Editing a nanobody against a DUF86 domain-containing protein

The target, a DUF86 domain-containing protein from Chloroflexota: MPGRDWRFRLDHIVEAIDYILGYTQGLTFEQFCQNSMAVHATIHNFEIVGEAARNVPQALKDQHPEVPWQDMIDMRNVVAHHYFGIELTIIWRTIQNNLPPLAIQIRDILDSHDDV

The starting nanobody: QVQLQESGGGLVQAGGSLRLSCAASGTISNYFLTGWYRQAPGKERELVAGITSGGTTAYADSVKSRFTISRDNAKNTVYLQMNSLKPEDTAVYYCAALSFLDIDDDYWGQGTQVTVSS

Computed backbone of the complex, before any changes:
């Protein structure tokens, strides 16, 4: 099967999510906002998620319409304009509420296509 | 716009069980995540159990194998079966229906108290 590129993209998404969760573990929102290294590292990994999602083949996206592919891509726009606290609120809420379930969802896709 | 109403909370002895219900005023199956969060005094709100629109379930490590989330799409209702309860499960439990990106399309219930006595 040529083109294992989509698995690489999903692996990048999961890895980037895991990094974000690690950088923010144990922080309050105030601590996150005051920690410029955590903020920058988080933003970088959201950009990785968005770029990887953009490059996932449409055929795979069509098989998994339950995954918020376009929202993942659009998150890059949120993080690119993070010079006001409003964007940090959206970033933080997404980390706390939505990234853990998303990581599981993407891992399940990887596992369901384990056809060797 | 969706309104969420929790029920089933209360006082229970350690080792006991509770079943939480969350009735929604409209369709919730198309939200990125529906499920249960909890907040104990002095702690941040944390995910307990959730179901994605595609049926993927997620659980906090501290509740795996003890709690089971389920969803009845025809009734717009989400359930949390809580078994083998421990005092550290004491918290206010909130039902939620969350979009992925749009914070203005997130909906939360009022919360129901669960108290587990030793």
């Amino acid at each position: 099967m040529p083109g294992r590129d989509w698995r690489f993209r999903l692996d990048h998404i999961v890895e980037a999510i895991d990094y974000i969760l690690g950088y923010t573990q144990g922080l309050t929102f105030e601590q996150f906002c005051q920690n410029s290294m955590a903020v920058h590292a988080t933003i970088h990994n959201f950009e990785i998620v968005g770029e990887a999602a953009r490059n996932v083949p449409q055929a795979l996206k069509d098989q998994h319409p339950e995954v918020p592919w376009q929202d993942m891509i659009d998150m890059r726009n949120v993080v690119a304009h993070h010079y006001f606290g409003i964007e940090l609120t959206i970033i933080w809420r997404t980390i706390q509420n939505n990234l853990p379930p998303l990581a599981i969802q993407i891992r399940d896709i990887l596992d369901s296509h384990d056809d060797v | 716009q969706v309104q969420l109403q929790e029920s089933g909370g209360g006082l229970v002895q350690a080792g006991g069980s509770l079943r939480l219900s969350c009735a929604a005023s409209g369709t919730i199956s198309n939200y990125f995540l529906t499920g249960w969060y909890r907040q104990a005094p002095g702690k941040e709100r944390e995910l307990v159990a959730g179901i994605t629109s595609g049926g993927t379930t997620a659980y906090a490590d501290s509740v795996k194998s003890r709690f089971t989330i389920s969803r009845d799409n025809a009734k717009n209702t989400v359930y949390l079966q809580m078994n083998s309860l421990k005092p550290e499960d004491t918290a206010v439990y909130y039902c939620a229906a969350l979009s992925f990106l749009d914070i203005d399309d997130d909906y939360w219930g009022q919360g129901t108290q669960v108290t587990v006595s030793s």

Residues are numbered sequentially along each chain, not by an antibody scheme. The site was mostly helical, with target Pro68, Met72, Pro101 and Leu102 offering nonpolar surface among polar residues such as Asp71, Asp74, Arg93 and Asn98. The nanobody met it with Phe32 and Leu33 from CDR1, Thr56 from CDR2, framework Tyr37 and much of CDR3, whose Asp106 formed a salt bridge with target Arg93. All structures and outcomes here reflect a computed view of the interface, and none was measured at the bench.

The first mutant carried L101E, at a CDR3 leucine that lay against target Asp71, Asp74 and Met75. Built into the starting design, the edit was predicted to loosen binding greatly. No reliable pose emerged, but a carboxylate would probably be repelled by the two aspartates, besides being a poor partner for methionine. The leucine stayed.

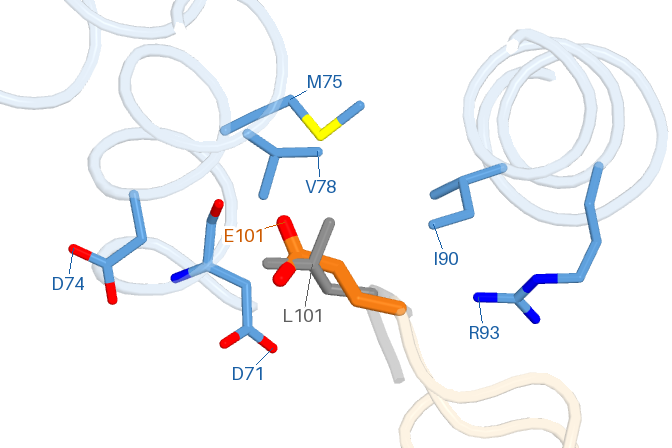
L101E, with the old side chain in gray, the new one in orange, and target residues including Asp71, Asp74 and Met75 in blue. Each close-up shows one of several predicted models, with close polar atoms joined by dashes; the text follows the consensus of the predictions, so the two can differ.

T52V and S53R came together in CDR2, where Thr52 only grazed target Pro101 and Gln105, and Ser53 hardly reached target Glu66. Predicted binding after these edits was stronger, and both were carried forward. Val52 now rested on Pro101 and Gln105, while Arg53 lay along Glu66, hydrogen-bonded to that residue's backbone and used its own backbone to bond to Gln105. Binder Thr56 also gained a hydrogen bond to target Asp108. The pair seemed to engage a loosely held edge of the site, though neither edit could be credited alone.

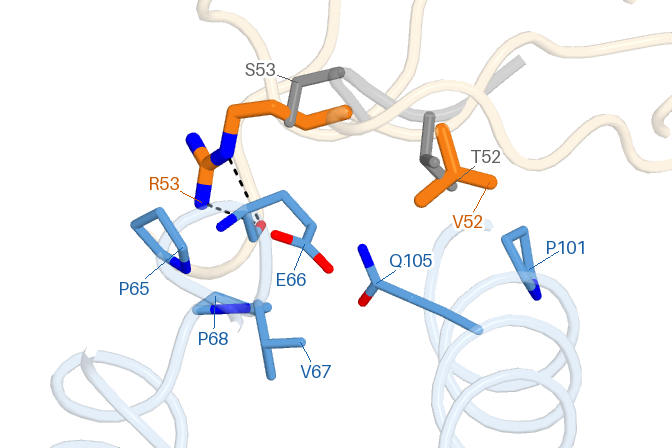
T52V and S53R beside target Glu66, Pro101 and Gln105.

The next mutant combined F32I with L101V. Binder Phe32 had covered target Pro68, Asn98, Pro101 and Leu102, and binder Leu101 still met target Asp71, Asp74 and Met75. The pair appeared severely detrimental to modelled binding and was dropped. The nanobody could not be placed with confidence. Both replacements were hydrophobic, but they were smaller and beta-branched, so lost reach or altered shape at either position may have been responsible.

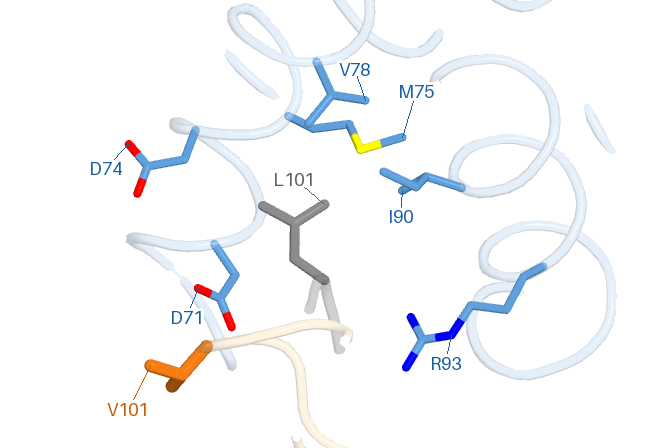
L101V laid onto the earlier design's pose, near target Asp71, Asp74 and Met75.

L98F and S99P changed neighbours in CDR3. Leu98 touched target Asn97, while Ser99 made backbone hydrogen bonds to target Arg93 and Asn98 and a side-chain bond to Arg93. The best design so far was predicted to remain much the better binder, so neither edit was kept. Again there was no trustworthy pose. Proline removes the backbone amide hydrogen and restricts the loop, which could have disrupted those bonds, although crowding by the phenylalanine was also possible.

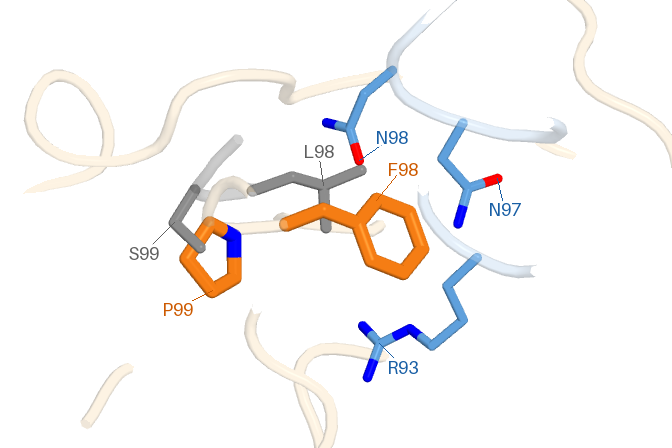
L98F and S99P with target Arg93, Asn97 and Asn98.

S99D then changed that serine alone, putting an acid where the hydroxyl had bonded to target Arg93. In the prediction it left binding about as it was, and it was not adopted. Asp99 kept the backbone bonds to target Arg93 and Asn98 but formed no salt bridge. Nearby, binder Phe100 lost its backbone bonds and binder Leu101 gained one to target Asn98. The serine hydroxyl therefore looked dispensable.

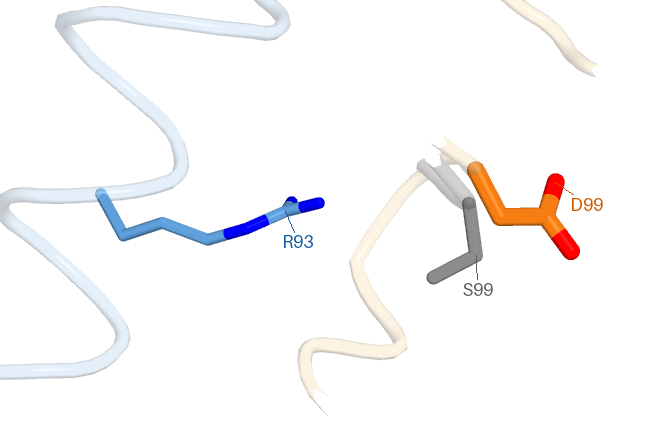
S99D next to target Arg93.

L101H returned to the binder leucine facing target Asp71, Asp74 and Met75. Computed binding after the edit was far weaker, and leucine was retained. The histidine still touched Asp71 and Met75 and lost only Asp74, a change too modest to explain the size of the drop. Together with the glutamate and, less directly, the valine, it suggested a position particular about leucine's shape and nonpolar character.

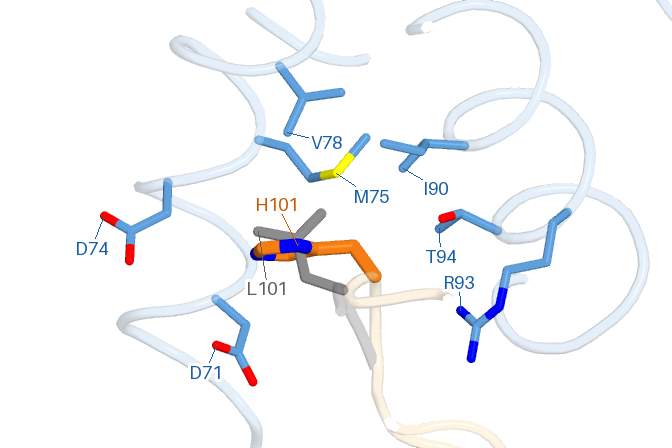
L101H among target Asp71, Asp74, Met75 and Arg93.

F32W and I103P were tried together, the first at the CDR1 ring on target Pro68, Asn98, Pro101 and Leu102, the second at a CDR3 residue leaning on target Arg93. They appeared beneficial to predicted binding, and this mutant became the best design so far. Trp32 kept the phenylalanine's partners and added a hydrogen bond to target Gln105, while Pro103 reached target Ile90 as well as Arg93. Framework Glu44 picked up target Thr28 and Trp92, although binder Val52, Leu98 and Ser99 each gave up a contact. The indole plausibly helped by adding a donor to a broad aromatic face, and the proline may have steadied CDR3, but their shares could not be separated.

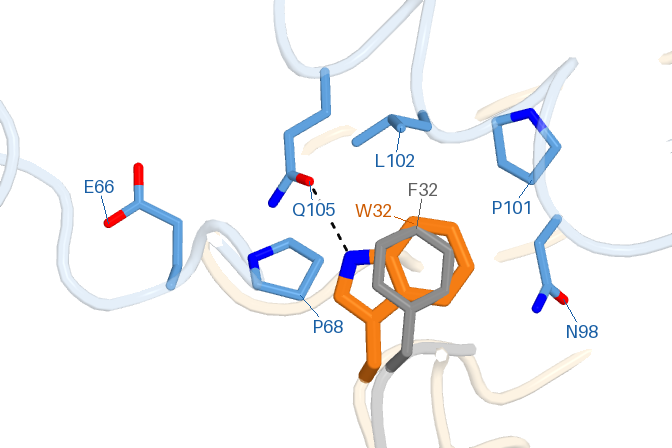
F32W against target Pro68, Asn98, Pro101, Leu102 and Gln105.

L33I and L98A altered two binder leucines, one resting on target Pro101 and the other by now only brushing target Asn97 and Asn98. The mutant was predicted roughly to match the best design so far, which stayed in place. Ile33 still met Pro101, and Ala98 just grazed target Arg93, with scattered gains and losses elsewhere. Position 33 apparently accepted a similar aliphatic group, and the side chain at 98 seemed to contribute little.

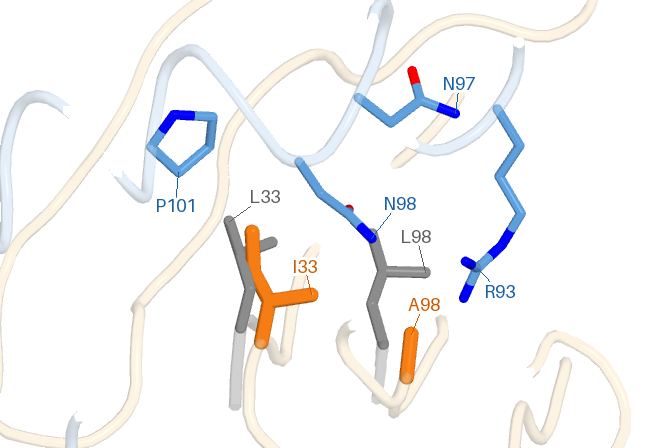
L33I and L98A with target Arg93, Asn97, Asn98 and Pro101.

T56A shortened a CDR2 threonine that lay against target Ile104 and Gln105 and hydrogen-bonded to target Asp108. Introduced into the best design so far, it loosened modelled binding and was set aside. The alanine made only glancing contact with Asp108. Since this was a single edit, the loss of the threonine's hydroxyl and packing surface was the likeliest cause.

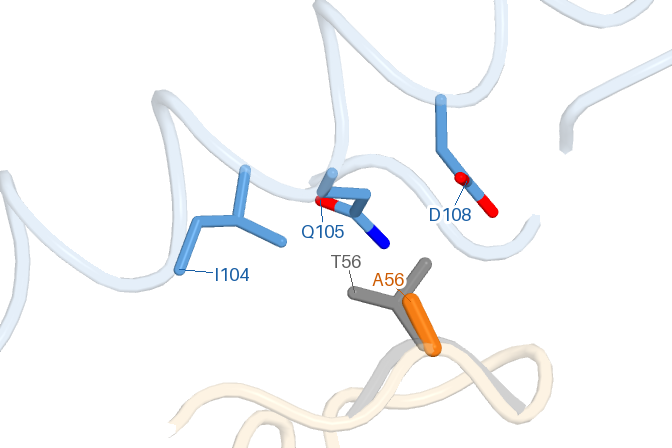
T56A facing target Ile104, Gln105 and Asp108.

L33N and V52R replaced the binder leucine on target Pro101 and the binder valine on target Gln105. Binding afterwards was expected to be much weaker, and neither went forward. Asn33 still touched Pro101, and Arg52 reached target Glu66 and Gln105 and bonded to the backbone of Pro101, while framework Glu44 lost its contacts. The local contacts did not account for the result. One possibility was the cost of stripping water from polar groups beside a nonpolar proline ring.

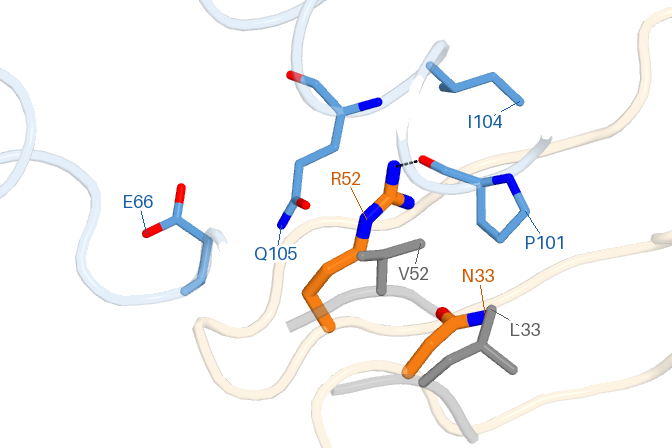
L33N and V52R around target Glu66, Pro101 and Gln105.

F100Q changed the CDR3 ring that sat among target Pro68, Asp71, Met72, Asn98 and Leu102, with its backbone bonded to target Arg93 and Asn98. The edit appeared detrimental to computed binding, so the phenylalanine stayed. Gln100 retained only the contact with Asp71 and the backbone bond to Asn98. Binder Leu101 took up Met72 and Asn98, but this apparently could not make up for losing the ring from a largely hydrophobic pocket.

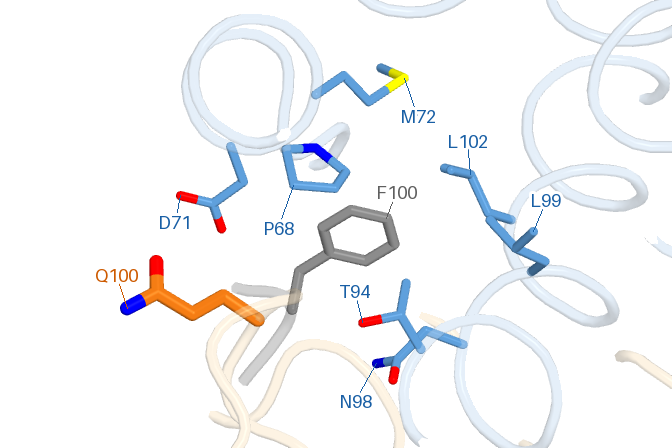
F100Q amid target Pro68, Asp71, Met72, Asn98 and Leu102.

V52F placed a ring at the CDR2 valine, which at this stage packed only against target Gln105. The mutant was predicted to outperform the best design so far as a binder, and took its place. Phe52 spanned both target Pro101 and Gln105, and binder Asp102 gained a backbone bond to target Arg93. Aromatic faces pack well on proline, which probably explained the gain. Framework Glu44 lost target Thr28 and Trp92, suggesting that those contacts were not essential.

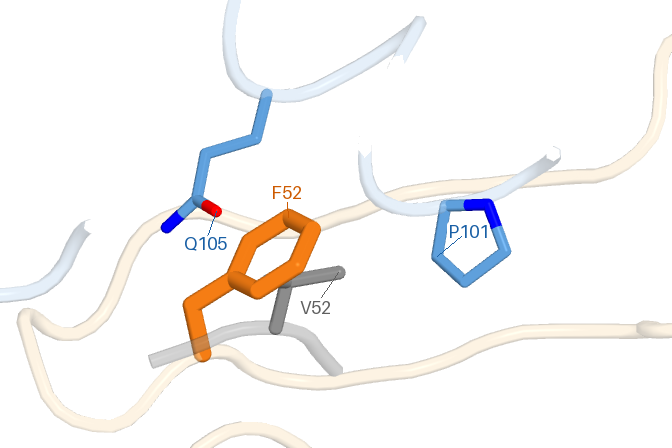
V52F alongside target Pro101 and Gln105.

L33K and R53E put a positive charge at the binder leucine on target Pro101 and reversed the charge of the binder arginine that held target Glu66. Together they loosened predicted binding sharply and were discarded. Lys33 still lay on Pro101, but Glu53 lost the hydrogen bond and scarcely met Glu66. Repulsion between the glutamates and partial burial of the lysine were both reasonable explanations.

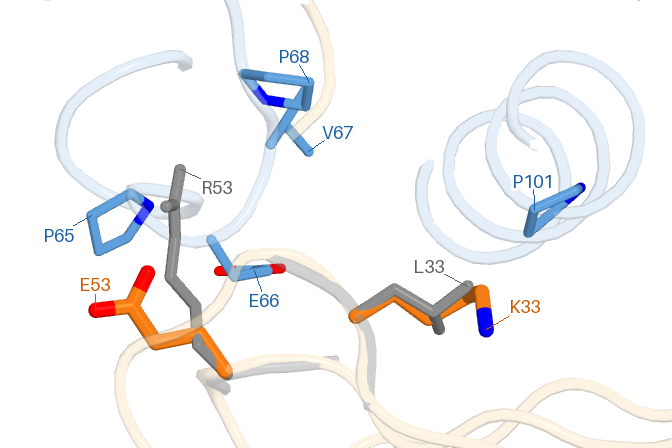
L33K and R53E near target Glu66, Pro68 and Pro101.

Y59W enlarged a CDR2 tyrosine that only skimmed target Ile104. Modelled binding after the edit was essentially the same, and the tyrosine was kept. The tryptophan made equally marginal contact, so this position probably lay too far out for a larger ring to matter.

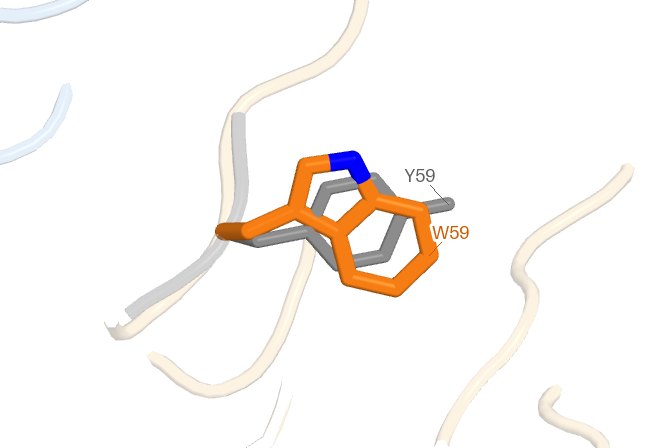
Y59W, with no target residue near enough to be drawn.

R53K and F100D changed the binder arginine on target Glu66 and the binder ring lodged among target Pro68, Met72 and Leu102. The pair appeared harmful to predicted binding and was not retained. Lys53 lost the hydrogen bond and nearly all contact with Glu66. Asp100 kept a backbone bond to target Asn98 but sat against the like charge of target Asp71, while binder Leu101 took over the ring's nonpolar partners. The resemblance to F100Q pointed toward the missing ring, though the lysine may have contributed.

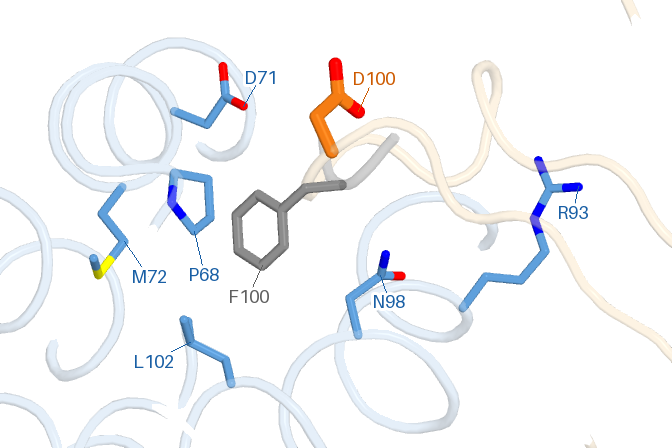
F100D with target Pro68, Asp71, Met72 and Leu102.

F52E and F100L replaced two binder phenylalanines, one on target Pro101 and Gln105 and the other in the pocket by target Pro68 and Met72. The best design so far was computed to be the better binder by a wide margin, and both rings stayed. Leu100 kept the ring's contacts and added target Met75. Glu52 hydrogen-bonded to Gln105, but it left Pro101 and came close to the like charge of target Glu66. That made the glutamate the likelier culprit, without showing that leucine at 100 was harmless.

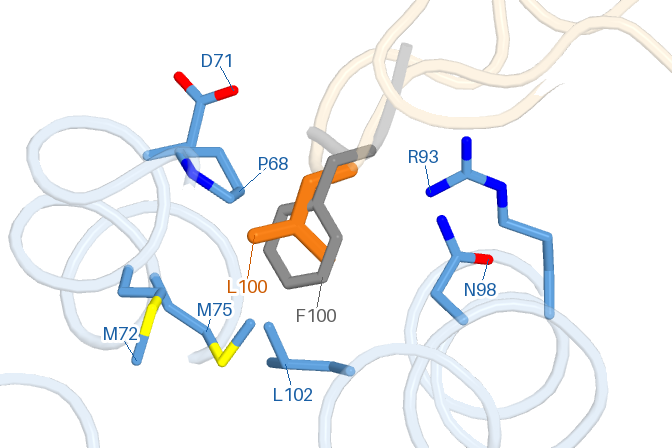
F100L surrounded by target Pro68, Met72, Met75 and Leu102.

The best design overall was the one that emerged from V52F. Relative to the start it carried F32W, T52F, S53R and I103P, and it was predicted to bind far better, with a confidently modelled interface.

Its sequence: QVQLQESGGGLVQAGGSLRLSCAASGTISNYWLTGWYRQAPGKERELVAGIFRGGTTAYADSVKSRFTISRDNAKNTVYLQMNSLKPEDTAVYYCAALSFLDPDDDYWGQGTQVTVSS

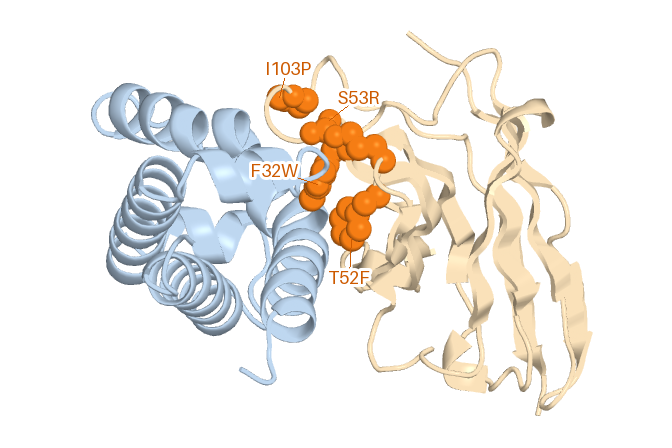
The whole final complex, with the target in pale blue, the binder in pale orange and the side chains that differ from the start as orange spheres.

Taken together, the predictions favored aromatic side chains over the target's nonpolar patch around Pro68, Met72, Pro101 and Leu102. Single edits supported binder Phe52 and Phe100, along with Leu101 against target Met75. They also favored threonine over alanine at binder position 56, although it was not among the final model's main contacts. Binder Trp32, Arg53 and Pro103 each arrived with a partner edit, so the case was less direct for an indole bonding to target Gln105, an arginine on target Glu66 and a proline by target Ile90. Target Arg93 and Asn98 were held by the CDR3 backbone, with binder Asp106 supplying the salt bridge to the arginine.

The predictions went against mutants that placed acids at binder positions 52, 53, 100 or 101, near target Glu66, Asp71 and Asp74, and against glutamine at 100 or histidine at 101. On the evidence of paired edits only, they also favored keeping binder position 33 aliphatic and 32 aromatic, and avoiding arginine at 52 and the combination of phenylalanine at 98 with proline at 99.